Client: The target is the bacterial toxin RelG: MAYKLRFAKSAIKDLTELDPPLVRAILRYLHQHVEMSDNPRVEGKALKGKLAEYWRYRIGDYRVLCVIQDNILTVLVIKAGHRKDIYR

The starting binder is a nanobody: QVQLVETGGGLVQPGGSLKLSCAASGSVSSFSVTGWYRQAPGKQRELVATMYSDGSTESEDSVKGRFTISRDNAKNTVYLQMNSLKPEDTAVYYCNALDTSGNGGLYWGQGTQVTVSS

Predicted structure:
Amino acid sequence: MAYKLRFAKSAIKDLTELDPPLVRAILRYLHQHVEMSDNPRVEGKALKGKLAEYWRYRIGDYRVLCVIQDNILTVLVIKAGHRKDIYR
Amino acid sequence: QVQLVETGGGLVQPGGSLKLSCAASGSVSSFSVTGWYRQAPGKQRELVATMYSDGSTESEDSVKGRFTISRDNAKNTVYLQMNSLKPEDTAVYYCNALDTSGNGGLYWGQGTQVTVSS
């Protein structure tokens, strides 16, 4: 059973600030690993410390931070950005 | 590739109403998120209203109670009903769509001018 992909306002804002080809690459990745998959954790990593509730995907030099909500089968994207900027 | 075209802008008096349309070349039911944004001269583009794929909607505080986003899946069109317009609503209004159903993409329309002036 596949997870739904949802986007917080913060993630939509982040995506509007990225170059269009990069946004396409990020969205295609999320589609394949969330919407077309029954396990959103095959790729990515759990974060630690203050960010322990977050799951992180990596697309080249870019990162996507999500909350995986198993009870409602949803991956909620919170942030997307370059690896040097994403944790600010 | 999805193309979005806004229509319905124009000049209106304060207190008036307009209904903006955003016609999509793809199916609007497949969009994960659609939204309306506006940009006044010299200001940053700001979010006005959002619609999610399940049909739920949100309006930003500055327009809550006055602006309503909706869609018509048969016409592949997203709307923004704008009531009780004020001069501060003057801006170029853009629709966007976040589509994850195919190759993916975040698409913007070209914008439609709304001017609220007596």

How does it sit on the toxin?

Consultant: Mostly through CDR3, with residues numbered sequentially along each chain rather than by an antibody scheme. Binder L98 lies against target F7 and L27, and binder L106 against target L15 and T16. Binder T100 touches target L5 and F7, and forms a backbone hydrogen bond to H31 and another hydrogen bond to E35. In CDR1, V33 meets target F7 and I12. From the framework, W108 rests on target T16, while L47 packs against target K9 and E60 forms a salt bridge with it. All structures and binding changes here are computed predictions, not measurements.

Client: What does the first round, G105A in the binder's CDR3, do?

Consultant: It is disfavored by the calculation. G105 only grazes target L27, and with alanine the binder has no reliably predicted pose. The loop may need glycine's flexibility or small size here.

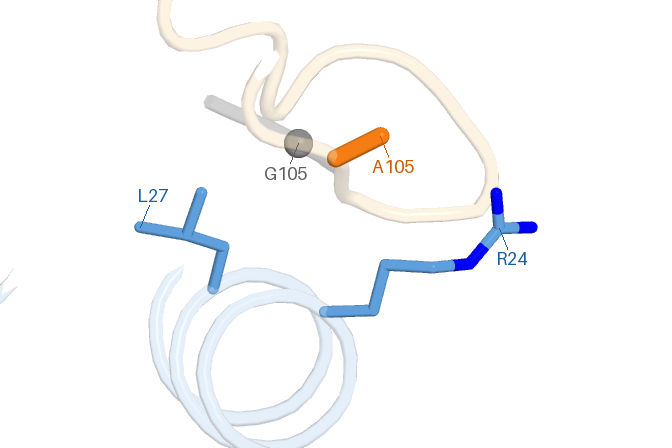
G105A near target R24 and L27, with the old side chain in gray, the new one in orange and target residues in blue. Here and below, any dashes link polar atoms that lie close in one sampled model; the text counts only contacts that most of the models share.

Client: And G104Q, next door?

Consultant: The modelled interaction is essentially unchanged. Glycine brushes target R24 and L27, whereas glutamine packs against L27 and R28. There seems to be room for a side chain, but this polar one earns nothing, so the starting design remains the current lead.

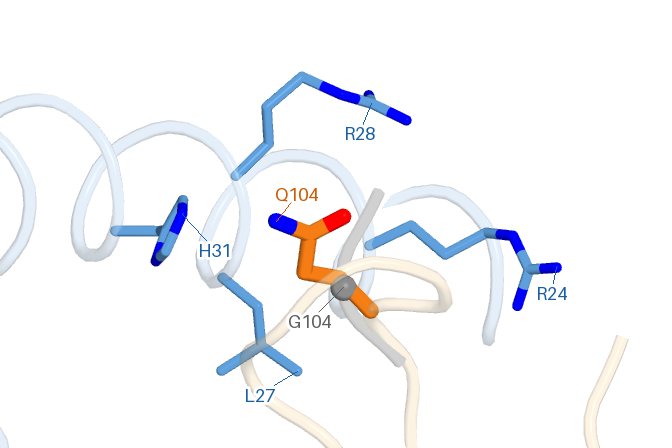
G104Q with target R24, L27, R28 and H31.

Client: What about S32V+S56I+S101D?

Consultant: The modelled interaction gets weaker. These serines, one in each CDR, lie at the fringe: S32 near target F7 and E35, S56 near R6, and S101 near H31. The variant cannot be placed with confidence, and no single swap can be blamed.

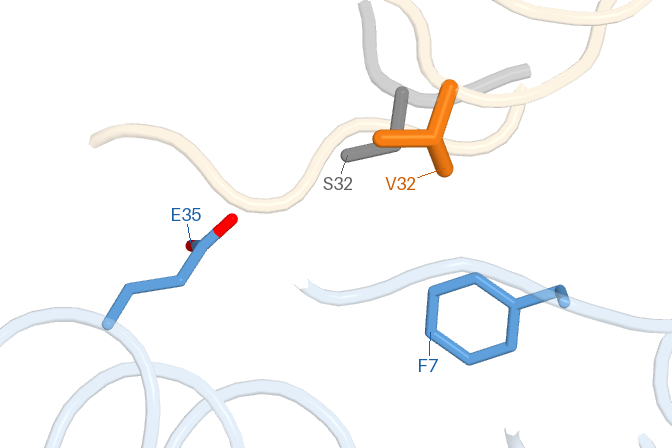
S32V with target F7 and E35.

Client: How does L98Y in CDR3 fare?

Consultant: The calculation disfavors it. The leucine sits against target F7 and L27, a greasy patch suited to a nonpolar side chain. With tyrosine, no dependable pose emerges. Its rigid ring and hydroxyl may be hard to accommodate there.

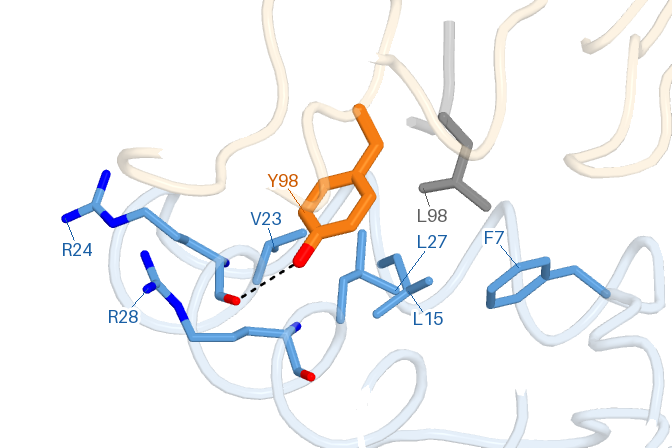
L98Y with target F7, L15, V23, R24, L27 and R28.

Client: And L106F, further along that loop?

Consultant: This swap weakens the modelled interaction. Leucine rests on L15 and T16 of a target helix, and phenylalanine leaves the binder's position uncertain. Both are hydrophobic, so the trouble is plausibly the ring's shape or bulk.

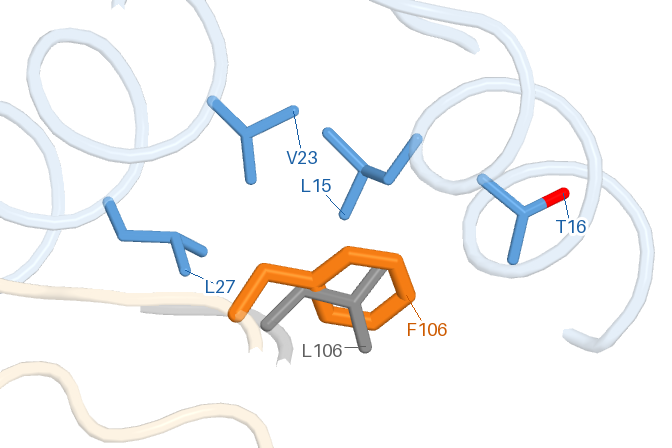
L106F with target L15, T16, V23 and L27.

Client: What happens with D99L+S101T+L106F?

Consultant: The trio is disfavored by the calculation. Binder D99 and S101 make only glancing contact with target L27 and H31, respectively, and again no trustworthy pose appears. L106F is disfavored alone, so we learn only that the other two swaps do not rescue it.

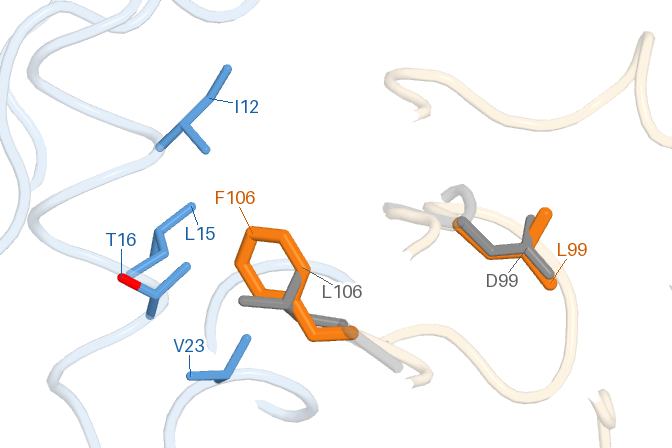
L106F and D99L with target I12, L15, T16 and V23.

Client: What does L106M do?

Consultant: The modelled interaction gets much stronger, and this becomes the current lead. Methionine packs against the same target residues as leucine, L15 and T16, so the contacts do not explain the size of the gain. Its flexible, unbranched chain may settle more easily against the helix in this pose.

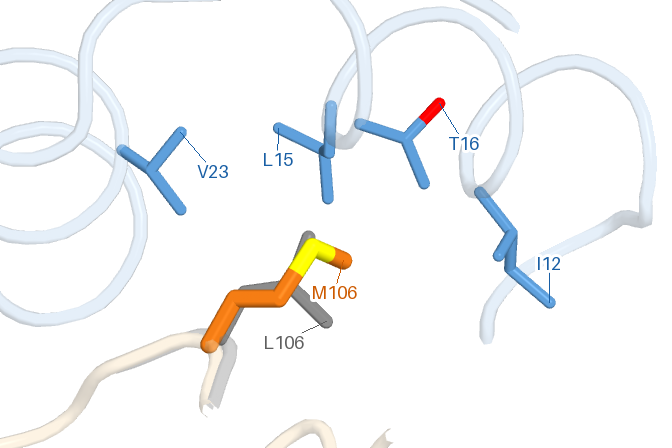
L106M with target I12, L15, T16 and V23.

Client: With M106 in place, how does G105N do?

Consultant: It is strongly disfavored by the calculation. Like glycine, asparagine hardly reaches target R24 and L27. Elsewhere, binder L98 loses target L15, although M106 gains target V23 and binder Y52 gains packing on target R6 and a hydrogen bond to the F7 backbone. Extra contacts need not mean a better prediction. Given the alanine result too, I infer that glycine helps the loop keep its shape.

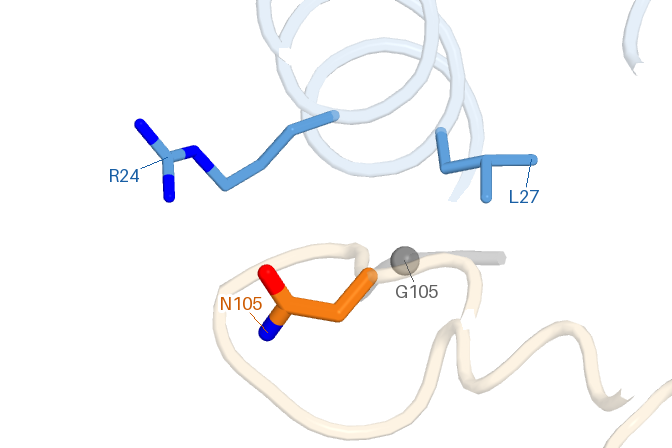
G105N with target R24 and L27.

Client: And G104M?

Consultant: The calculation favors it, so the current lead now carries M104 and M106. Where glycine skims target R24 and L27, methionine lies across L27, R28 and H31. Binder T100 loses its hydrogen bonds to target H31 and E35, but the new packing appears to outweigh that. A long nonpolar chain probably suits the leucine, the arginine's hydrocarbon stem and the histidine ring better than glutamine's amide does.

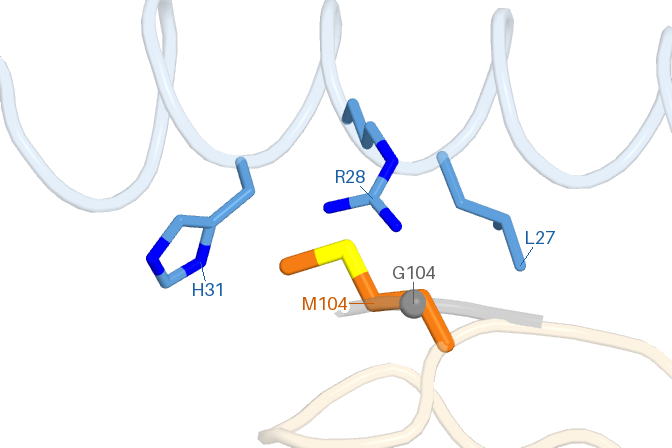
G104M with target L27, R28 and H31.

Client: What about S32A in CDR1?

Consultant: The calculation is indifferent to it. In the current lead, serine packs against target F7, and alanine does the same. The hydroxyl seems dispensable, and the lead keeps S32.

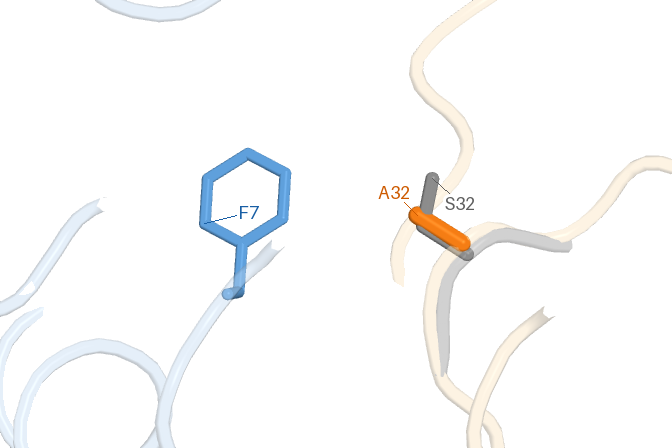
S32A with target F7.

Client: How does V33A+S53E+M106L come out?

Consultant: The modelled interaction gets stronger, and all three swaps enter the current lead. Binder V33 packs on target F7 and I12, while the smaller alanine just grazes I12. Position 53 in CDR2 goes from brushing target R6 to having no lasting contact. The restored L106 rests on target T16 and V23, where methionine meets L15 and T16.

The wider interface shifts too. Binder Y52 now packs against target K9, binder S56 hydrogen-bonds to that lysine, and binder E58 forms a salt bridge with target K13. Lost are the salt bridges from binder D54 to target R6 and from binder E60 to target K9, along with binder L98's contact with target F7. The binder may be reseating with CDR2 against the lysines, but no one swap can take the credit. In particular, this does not show that leucine beats methionine at 106.

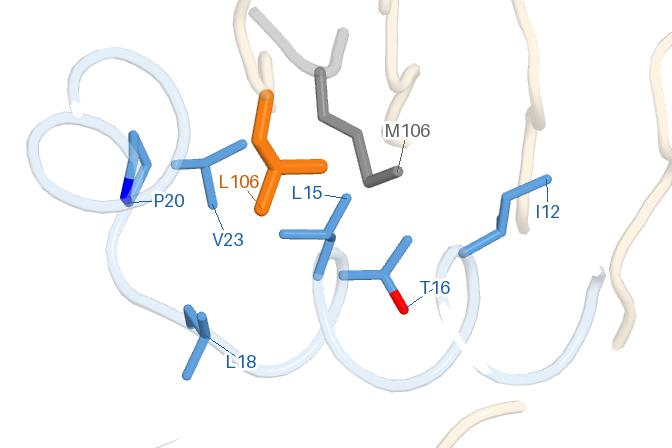
M106L with target I12, L15, T16, L18, P20 and V23.

Client: What about S32A+E53S+M104G?

Consultant: The modelled interaction stays about level, and the current lead stands. Binder residue 32 touches target I12 either way, and residue 53 has no steady partner either way. Glycine gives up methionine's packing on target L27, R28 and H31 and its backbone hydrogen bond to R24. However, binder T100 and G102 gain backbone hydrogen bonds to target H31. Those may compensate, suggesting two ways for CDR3 to engage this helix.

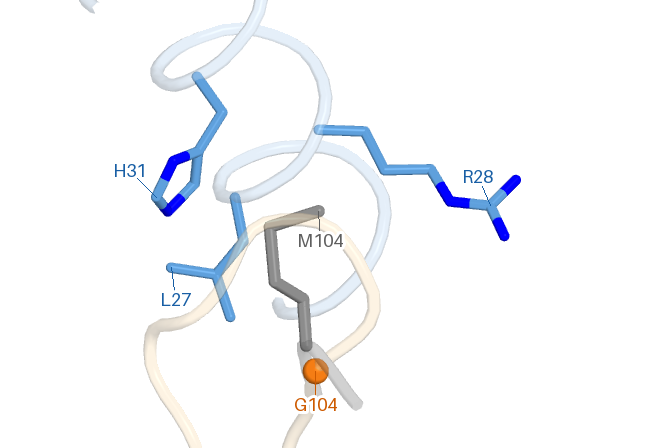
M104G with target L27, R28 and H31.

Client: And T100L+M104R+L106T, all in CDR3?

Consultant: The modelled interaction gets far weaker. L100 keeps threonine's contacts with target F7 and L27 and adds I12. But R104 loses methionine's packing and backbone hydrogen bond, and scarcely touches target R24. T106 meets target P20 in place of leucine's T16 and V23. Arginine may be repelled by target R24 and R28, and threonine may be too short and polar, though this round cannot separate the effects.

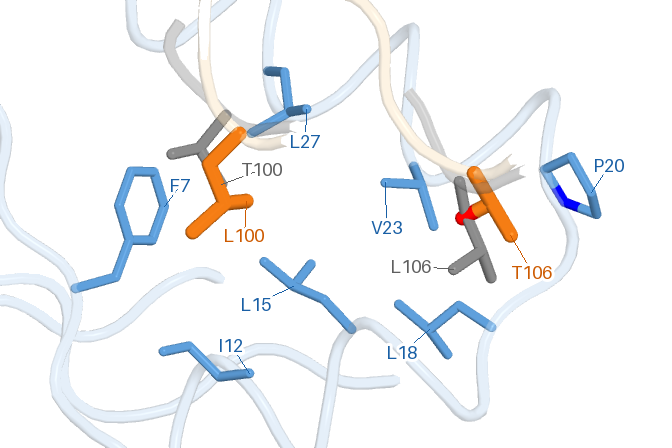
L106T and T100L with target F7, I12, L15, L18, P20, V23 and L27.

Client: How does L106K do on its own?

Consultant: The calculation disfavors it heavily. Lysine keeps leucine's contacts with target T16 and V23, adds P20, and hydrogen-bonds to the backbone of T16 and L18. Binder Y52 also picks up target K13. My inference is that these additions cannot repay the cost of drawing a charged group out of water into a largely nonpolar site.

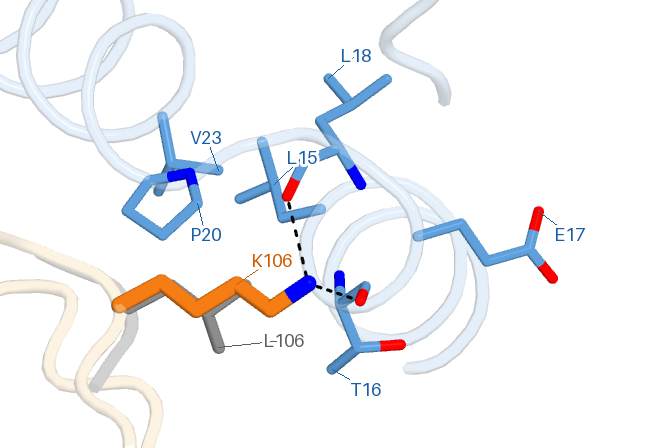
L106K with target L15, T16, E17, L18, P20 and V23.

Client: What does S32I do?

Consultant: It makes no appreciable difference to the modelled interaction. Isoleucine keeps serine's contact with target I12 and adds F7, while binder L98 loses target T16. With alanine also neutral, this position seems tolerant of size, and the current lead retains serine.

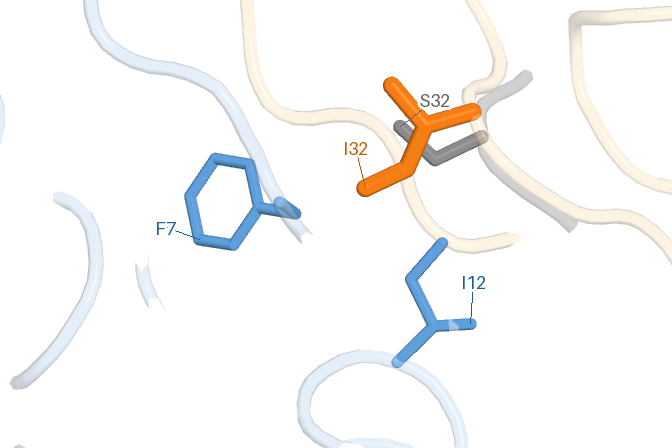
S32I with target F7 and I12.

Client: And S56G in CDR2?

Consultant: It is neither favored nor disfavored by the calculation. Serine's hydrogen bond to target K9 disappears, and glycine makes no stable contact. The bond may be worth little because binder Y52 and D54 also engage that lysine in the current lead, which stays as it is.

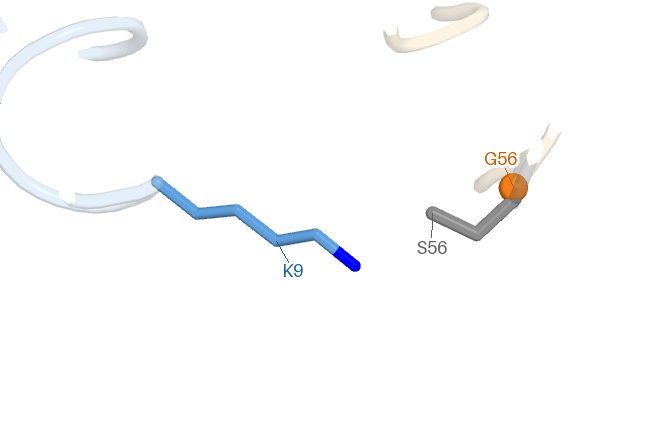
S56G with target K9.

Client: Which design comes out best overall?

Consultant: The one carrying V33A+S53E+G104M, with position 106 back at leucine: QVQLVETGGGLVQPGGSLKLSCAASGSVSSFSATGWYRQAPGKQRELVATMYEDGSTESEDSVKGRFTISRDNAKNTVYLQMNSLKPEDTAVYYCNALDTSGNMGLYWGQGTQVTVSS

Its predicted binding is far stronger than the starting design's, and its interface is modelled with confidence.

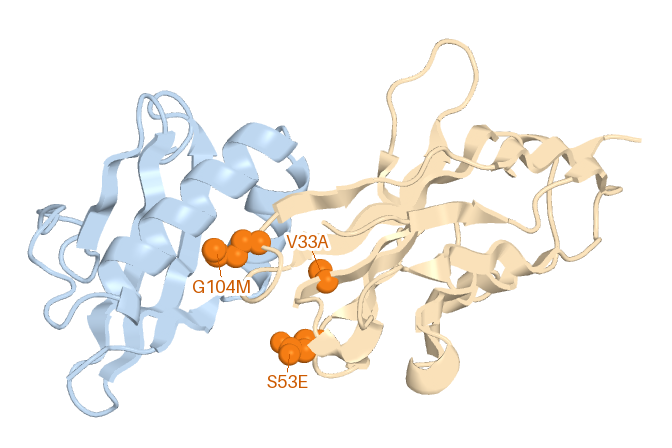
The whole final complex, with the target in pale blue, the binder in pale orange and side chains that differ from the start as orange spheres.

Client: So what does this target want from a binder?

Consultant: The predictions favor nonpolar CDR3 side chains on its helical face. Binder L98 covers target I12, L15 and T16, while binder T100 meets target F7 and L27. Position 106 suits leucine or methionine, against target T16 and its neighbors. Methionine at 104 spans target L27, R28 and H31, although a glycine variant with backbone hydrogen bonds does about as well. Keep glycine at 105.

Around that core, the best model has polar partners for the target's positive charges. Binder D54 pairs with target K9, binder E58 with K13, and binder Y107 hydrogen-bonds to R24, while binder Y52 packs on K9 and I12. None of these four is tested by a swap. Positions 32 and 56 show some tolerance.

The predictions argue against aromatic rings at 98 or 106, lysine at 106, and alanine or asparagine at 105. Arginine at 104 and threonine at 106 are suspect too, though they appear only within one disfavored combination.